A tryptophan sits on a strand at the antibody's site on this target, a Streptococcus HicB family antitoxin from a type II toxin-antitoxin system. The site also takes in several acidic side chains and one face of a helix. All structures here are models, and computation, not experiment, decides whether a change helps, hurts or leaves binding alone.

Target: MIKNYPAIFHNEANGRYWVEFPDFAGGTQGDNLEEARRNAKEFLSGVLETYYIEKMPLPDPSNLDTLCTCDGHVEFVEV

Starting antibody Fv: VH: QVQLVQSGAEVKKPGSSVKVSCKASGYRFRVFPIHWVRQAPGQGLEWMGEIQPSSGWTDYNQRFKGRVTITADESTSTAYMELSSLRSEDTAVYYCARLAYLPKKLDVIWGQGTLVTVSS VL: DIVMTQTPLSLSVTPGQPASISCRSSQSLLRSYGDTSLHWYLQKPGQSPQLLIYEVSNRASGVPDRFSGSGSGTDFTLKISRVEAEDVGVYYCMQDLRNRLTFGQGTKLEIK

Structure prediction before any mutation:
């Protein structure tokens, strides 16, 4: 069904964002927050599709209590 | 089964452009970024940039400052790197690479490399 | 950009002896969820780079156990417990913390 996974959005000094997905050991970027959100959704969609094709079990979404967000903020990404 | 196959070697004049292709097979092209890395003769690896094929979003190494353009065509599963205003220092082997984080490994695939020679 | 500095840049080793290569990053490579984005590659003469070690200490598939990696934060080490002739080539550390790759300068390993 619909899956939500946390992503950590880090704002850089030039207004760019880089995005981490704790559950997939990867991420994406964007030149602004709106682009970063869109790219994050596309990244997650592609990774979930890869898990499906490769028959890999999906990880449970990480608990926010276990994450070091440092200078970022968390948004849950839906696909 | 997963492969990145690059276009063949090229000889170019200074001031011209080159466009190297990288055709992916054996996986979902749109899912993972394609990186471009070059290596001048006898020198180390230098990252040029990346593209996310699904969105067309790119990020570039500042050292190439407006001379590199990376594109992707999902319909042919092919990424392209174009380097303009070529100089003799751009003589190098150009690689494409895909890095994929999977639950039990980091799966890294490199293309075979494309020699670009810039000479008058 | 994150700068990666390797030492030594060249290493000449008698077969069967150990070798050690250091890599230092200009900032921490630790991800927010605890993994560390530091990897090692070997480029044998005339070949594309091949992954040896990922995320500091995990050997890639098919890599002999004489290769090991260690380190944390900004300081990392690749060790070869007993160098063999097939280990000749250039070793690179690489980081991909923000999907931007940077490489160390490379360490050329030769057999004495």
């Amino acid at each position: 069904m619909i899956k939500n996974y946390p992503a950590i959005f880090h704002n850089e000094a030039n207004g760019r964002y880089w995005v981490e997905f704790p559950d997939f050991a990867g991420g994406t970027q964007g030149d602004n927050l709106e682009e970063a959100r869109r790219n994050a959704k596309e990244f997650l969609s592609g990774v979930l599709e890869t898990y499906y094709i490769e028959k890999m079990p999906l990880p449970d979404p990480s608990n926010l209590d276990t994450l070091c967000t440092c200078d970022g903020h968390v948004e849950f990404v839906e696909v | 089964q997963v492969q990145l196959v690059q276009s063949g070697a090229e000889v170019k004049k200074p001031g011209s452009s080159v466009k190297v292709s990288c055709k992916a097979s054996g996986y979902r092209f749109r899912v993972f970024p394609i990186h471009w890395v070059r290596q001048a003769p006898g020198q180390g690896l230098e990252w040029m940039g990346e593209i996310q094929p699904s969105s067309g979003w790119t990020d570039y190494n500042q050292r190439f400052k407006g001379r590199v353009t990376i594109t992707a065509d999902e319909s042919t599963s092919t990424a392209y790197m174009e380097l303009s205003s070529l100089r003799s220092e751009d003589t190098a082997v150009y690689y494409c690479a895909r890095l994929a984080y999977l639950p039990k490994k980091l799966d890294v695939i490199w293309g075979q490399g494309t020699l670009v020679t810039v000479s008058s | 950009d994150i700068v990666m500095t390797q030492t030594p840049l060249s290493l000449s080793v008698t077969p069967g002896q150990p070798a050690s290569i250091s890599c230092r990053s200009s900032q921490s490579l630790l991800r927010s969820y605890g993994d560390t984005s530091l990897h090692w590659y070997l480029q044998k003469p005339g070949q594309s780079p091949q992954l040896l070690i990922y995320e500091v200490s995990n050997r890639a598939s098919g890599v002999p156990d004489r290769f090991s990696g260690s380190g944390s934060g900004t300081d990392f080490t690749l060790k070869i417990s007993r160098v063999e002739a097939e280990d000749v080539g250039v070793y690179y550390c690489m980081q991909d913390l923000r999907n931007r790759l940077t490489f160390g300068q490379g360490t050329k390993l030769e057999i004495k």

Numbering runs sequentially along each chain, without an antibody scheme. Each mutant is built on and compared with the template, meaning the best design so far.

## Mutant 1: light-chain 32

The change is S to D at light-chain position 32, in CDR-L1. The serine hydrogen-bonds to target E20 and the backbone of C68.

This mutant ranks lower and is dropped. It yields no reliable structure, but repulsion between the aspartate and E20 is a plausible cause.

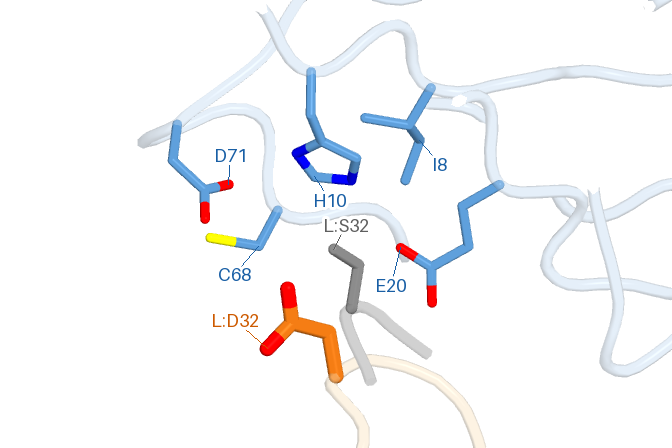
Light-chain S (gray) to D (orange) at position 32, with target residues including E20 and C68 in blue. These views use one predicted model apiece and draw its polar contacts as dashes; the text counts only contacts that most of the models share.

## Mutant 2: light-chain 33

Next comes Y to N at light-chain position 33, where the ring lies against target E20, F21, P22 and A25.

The predicted gain is large, and this becomes the template. The asparagine hydrogen-bonds to the P22 backbone. Elsewhere, new packing reaches target H10, V47 and M56, although heavy-chain W57 loses its hydrogen bond to target E35. Removing the bulky ring may let the whole antibody settle better.

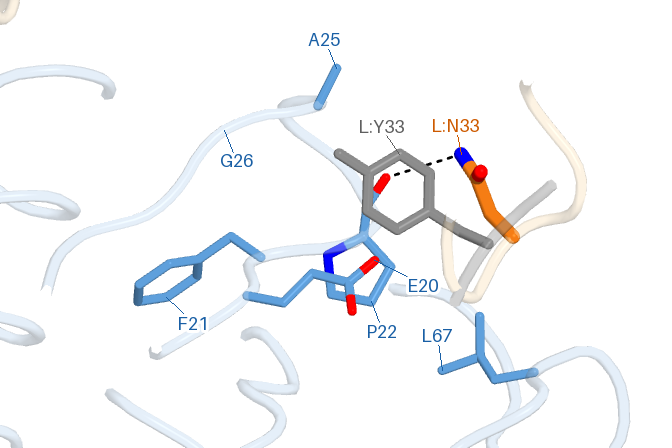
Light-chain Y to N at position 33, near target E20, P22 and A25.

## Mutant 3: heavy-chain 50 and 52

Two heavy-chain CDR-H2 changes come together: E to Y at position 50 and Q to Y at position 52. The glutamate grazes target Q29, while the glutamine packs against and hydrogen-bonds to T28.

The pair is inferior by the score and is discarded. Heavy-chain Y50 hydrogen-bonds to target Q29, and Y52 trades target T28 for F43. Two rings may crowd this spot, but neither can be blamed alone.

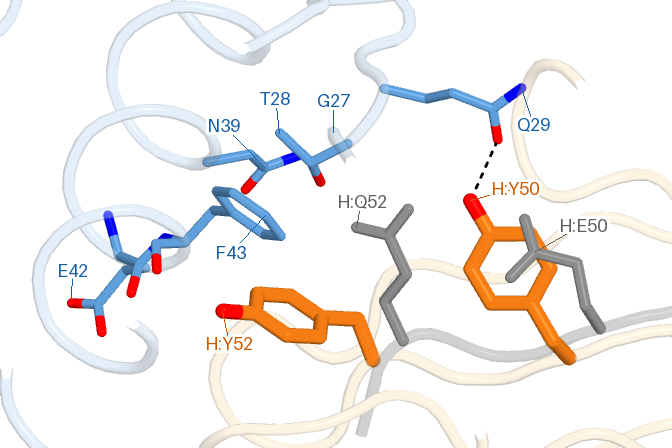
Heavy-chain E to Y at position 50 and Q to Y at position 52, near target T28, Q29 and F43.

## Mutant 4: light-chain 31

R to G at light-chain position 31 removes a side chain that only brushes target E20 and A25.

The modelled interaction gets much weaker, so the arginine stays. No dependable pose emerges, and such light contacts don't explain the drop. Lost charge or a floppier loop could contribute.

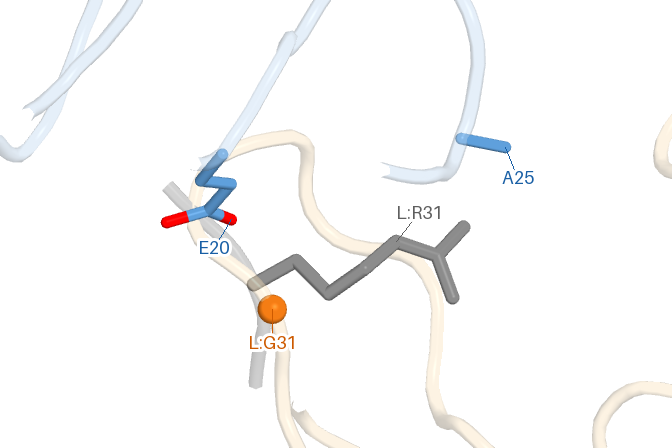
Light-chain R to G at position 31, beside target E20 and A25.

## Mutant 5: light-chain 32

S to L at light-chain position 32 puts a larger, hydrophobic residue where serine bonds to target E20 and C68.

A large predicted loss rules it out. The leucine packs against target I8 and E20, but the side-chain bond to E20 and backbone bond to C68 vanish, as does the neighbouring bond to P22. Its bulk probably displaces the loop.

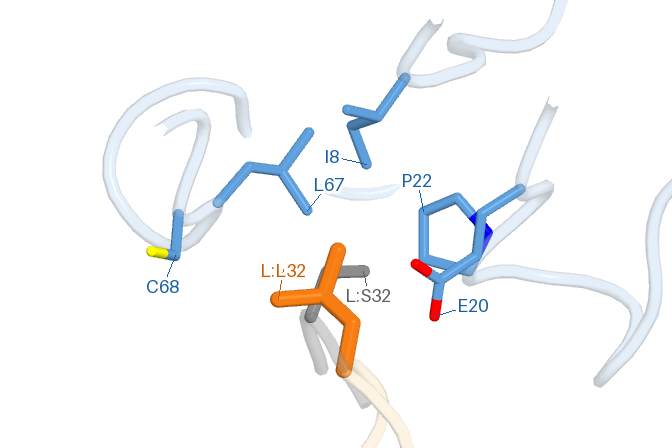
Light-chain S to L at position 32, near target I8, E20 and C68.

## Mutant 6: heavy-chain 101

In CDR-H3, Y to I at heavy-chain position 101 replaces a ring resting on target A25.

The mutant ranks about level, and the template stands. Isoleucine only skims target F24 and A25, suggesting that the ring's packing adds little.

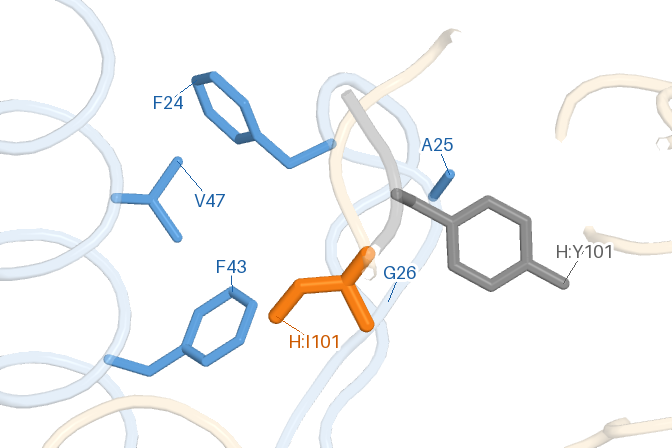
Heavy-chain Y to I at position 101, near target F24 and A25.

## Mutant 7: light-chain 99

This change is N to K at light-chain position 99, in CDR-L3. The asparagine lies against the target's tryptophan, W18.

Lysine ranks far lower and is not kept. The complex cannot be modelled with confidence, so a poor fit of the longer side chain is only a guess.

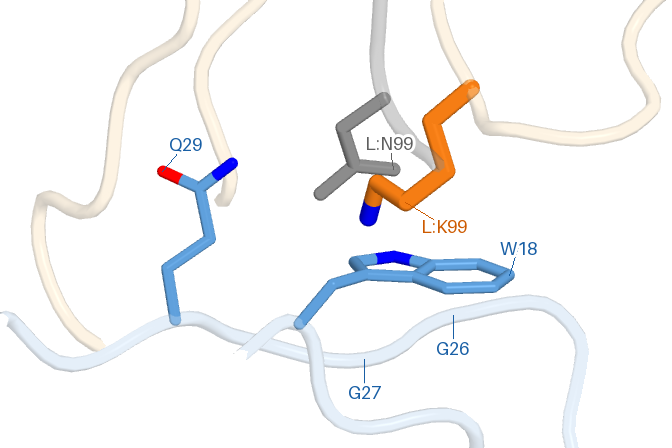
Light-chain N to K at position 99, near target W18, G27 and Q29.

## Mutant 8: heavy-chain 55, light-chain 98

S to N at heavy-chain position 55 accompanies R to L at light-chain position 98. The serine hardly reaches target N39 and E42. The arginine packs against target H10 and W18 and forms a salt bridge with E12.

This combination is far inferior by the score and is set aside, with no trustworthy pose. Losing the salt bridge is a reasonable suspect, though this mutant cannot separate the two changes.

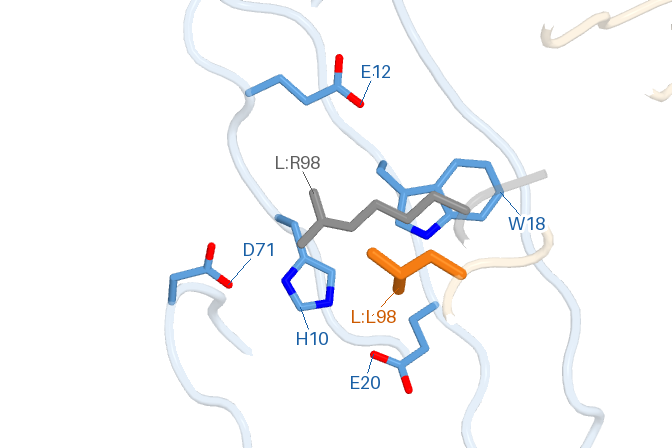
Light-chain R to L at position 98, near target H10, E12 and W18.

## Mutant 9: heavy-chain 103

P to G at heavy-chain position 103 removes a CDR-H3 ring that contacts target Y51 and M56.

The modelled interaction gets stronger, making this the template. The glycine backbone hydrogen-bonds to Y51. Glycine has an amide hydrogen and a flexibility that proline lacks, and either could enable that bond.

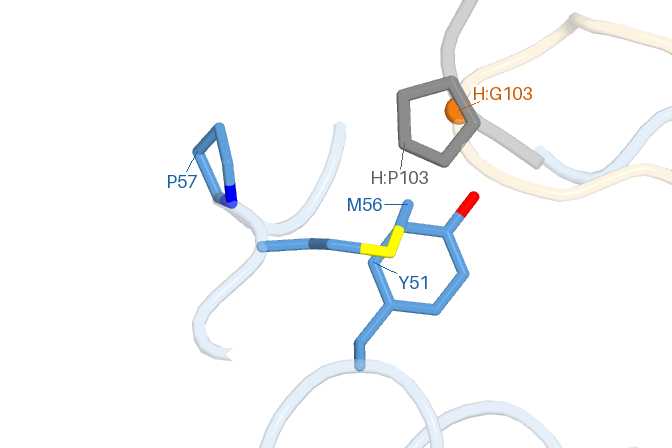
Heavy-chain P to G at position 103, near target Y51 and M56.

## Mutant 10: light-chain 98

Here the change is R to V at light-chain position 98. The arginine now forms salt bridges with target E12 and D71, lies against H10 and W18, and bonds through its backbone to Q29.

The predicted loss is large, and the template is unchanged. The pose is uncertain, but a short, neutral valine cannot form those bridges and probably covers the rings poorly.

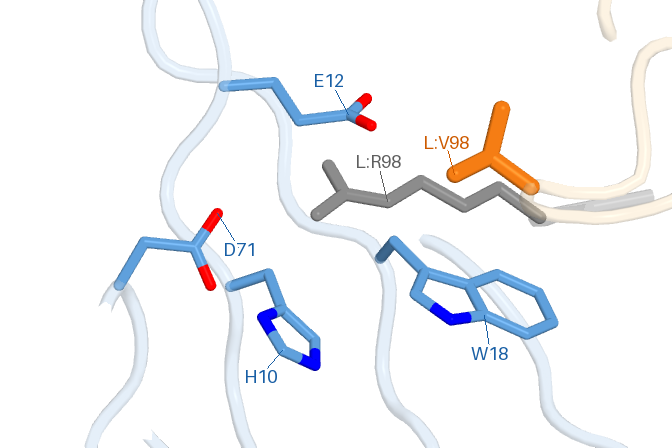
Light-chain R to V at position 98, laid onto the earlier design's pose, with target H10, E12, W18 and D71.

## Mutant 11: heavy-chain 28 and 104

The heavy chain takes R to L at position 28 and K to G at position 104. The CDR-H1 arginine pairs with target E49 and touches I53, while the lysine has no steady partner.

Together they rank higher, and both enter the template. The leucine packs against target G46 and E49, and heavy-chain R30 takes over the salt bridge. The glycine grazes target Y51, and light-chain N33 loses its bond to target P22. Adding helix packing while retaining a charge pair may help, but neither change is tested alone.

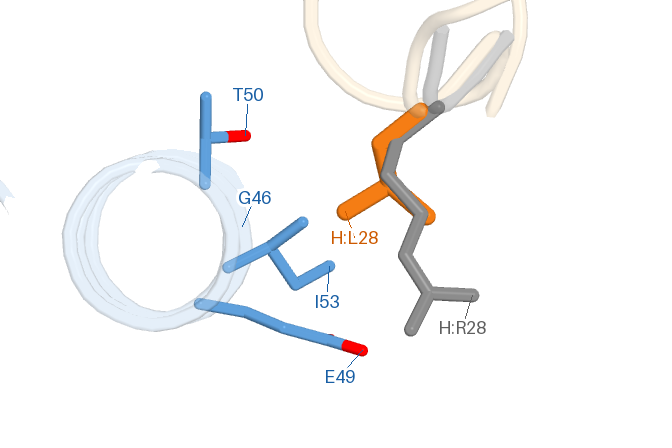
Heavy-chain R to L at position 28, near target G46, E49 and I53.

## Mutant 12: light-chain 33

N to S at light-chain position 33 shortens a residue now only loosely touching target P22, T66 and L67.

By the score it is roughly a tie, so asparagine remains. Serine's contacts are similarly faint, which suggests that the earlier predicted gain owes more to removing tyrosine than to a particular hydrogen bond.

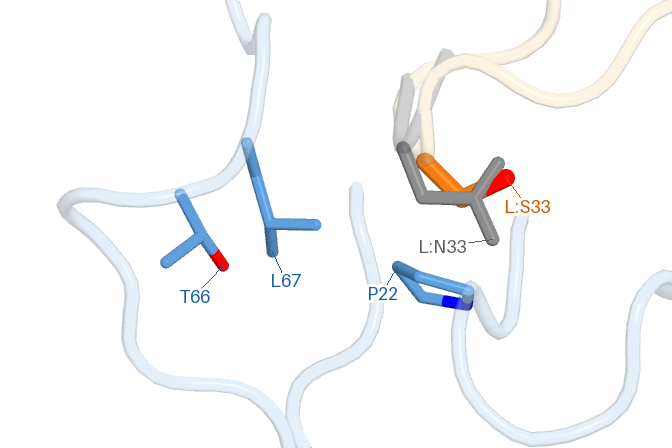
Light-chain N to S at position 33, near target P22, T66 and L67.

## Mutant 13: light-chain 32

S to A at light-chain position 32 deletes the hydroxyl that bonds to target E20.

Predicted binding holds about steady, and the template keeps serine. Alanine preserves the backbone bonds to target E20 and C68, and light-chain N33 regains its bond to target P22. Being small and uncharged seems to matter more than the hydroxyl.

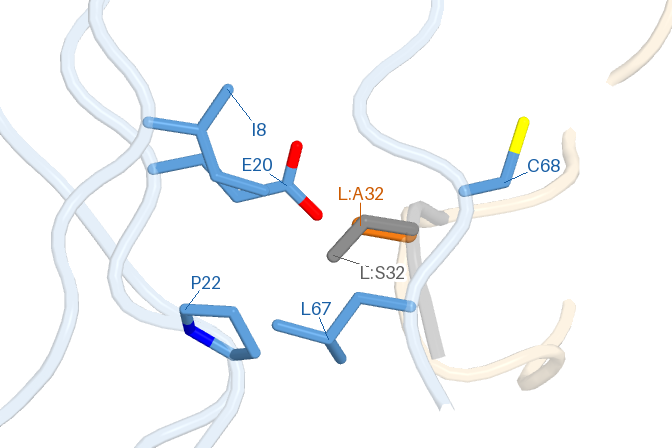
Light-chain S to A at position 32, near target E20 and C68.

## Mutant 14: heavy-chain 52 and 101

This mutant combines heavy-chain Q to N at position 52 with Y to F at position 101. The glutamine touches target T28 and hydrogen-bonds to Q29, and the tyrosine sits on A25.

The ranking scarcely moves, and neither is adopted. Asparagine bonds to target T28, and phenylalanine packs against F24 and A25. These conservative changes apparently supply comparable contacts.

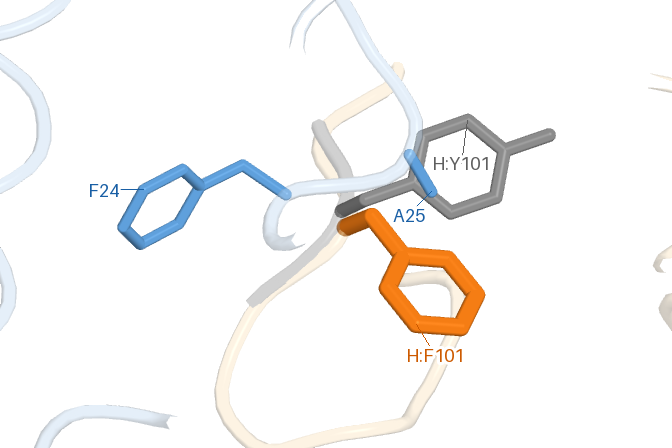
Heavy-chain Y to F at position 101, beside target F24 and A25.

## Mutant 15: light-chain 98

R to L at light-chain position 98 now comes alone, replacing the arginine that engages target H10, E12, W18, Q29 and D71.

The modelled interaction gets weaker, so arginine is retained. Of those partners, leucine keeps only W18. Hydrophobic packing alone seems unable to replace arginine's reach and charge.

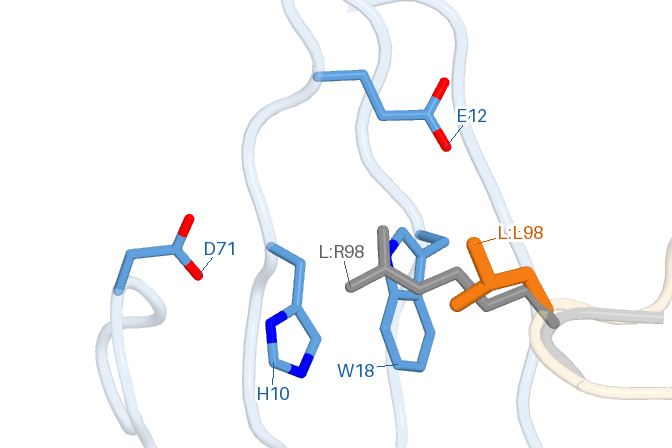
Light-chain R to L at position 98, near target E12, W18 and D71.

## Mutant 16: heavy-chain 31

V to L at heavy-chain position 31 lengthens a CDR-H1 side chain nestled against G46 and V47 on the target helix.

It ranks lower and is not carried forward. Leucine keeps G46 but loses V47, and heavy-chain L28 slips off target G46. The extra length probably pushes the loop away.

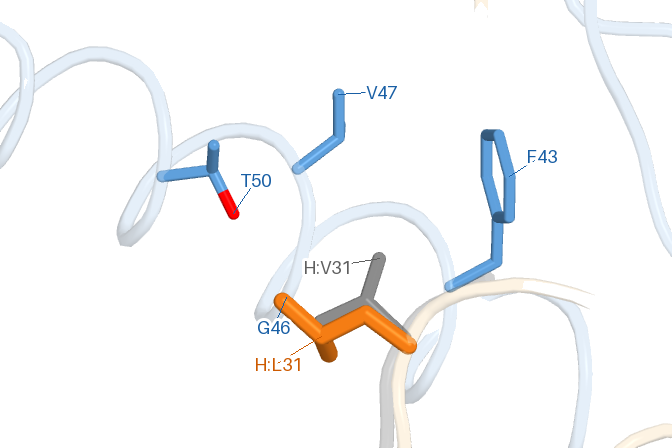
Heavy-chain V to L at position 31, near target G46 and V47.

## The resulting design

Mutant 11 is the best overall, far superior to the start by the score and with a confidently predicted interface. It carries light-chain Y to N at position 33, plus heavy-chain R to L at position 28, P to G at position 103 and K to G at position 104.

Final sequence: VH: QVQLVQSGAEVKKPGSSVKVSCKASGYLFRVFPIHWVRQAPGQGLEWMGEIQPSSGWTDYNQRFKGRVTITADESTSTAYMELSSLRSEDTAVYYCARLAYLGGKLDVIWGQGTLVTVSS VL: DIVMTQTPLSLSVTPGQPASISCRSSQSLLRSNGDTSLHWYLQKPGQSPQLLIYEVSNRASGVPDRFSGSGSGTDFTLKISRVEAEDVGVYYCMQDLRNRLTFGQGTKLEIK

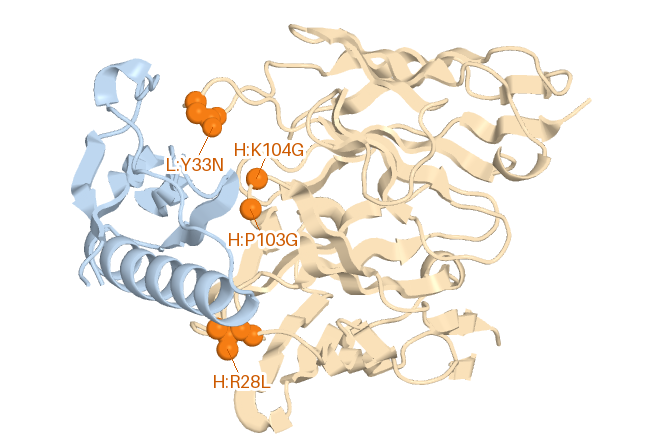
The whole final complex, with the target pale blue, the binder pale orange and side chains that differ from the start as orange spheres.

Along the target's strands, the predictions favor light-chain R98, which covers target H10 and W18 while pairing with E12 and D71, and light-chain N99 beside it. In CDR-L1 they favor arginine at 31, a small neutral residue at 32 that preserves the backbone bonds, and a compact one at 33.

Against the helix, they favor heavy-chain V31 and G103, with L28 and G104 taken together and R30 pairing with target E49. Heavy-chain 101 tolerates the hydrophobic replacements tried. Heavy-chain W57 and D59 contact target R16 but remain untested.

The models argue against extra bulk at light-chain 32 or 33 or heavy-chain 31, paired tyrosines at heavy-chain 50 and 52, an acid facing target E20, and aliphatic replacements for light-chain R98. Even on this acidic target, positive charge appears to need the right placement, as lysine at light-chain 99 is strongly disfavored.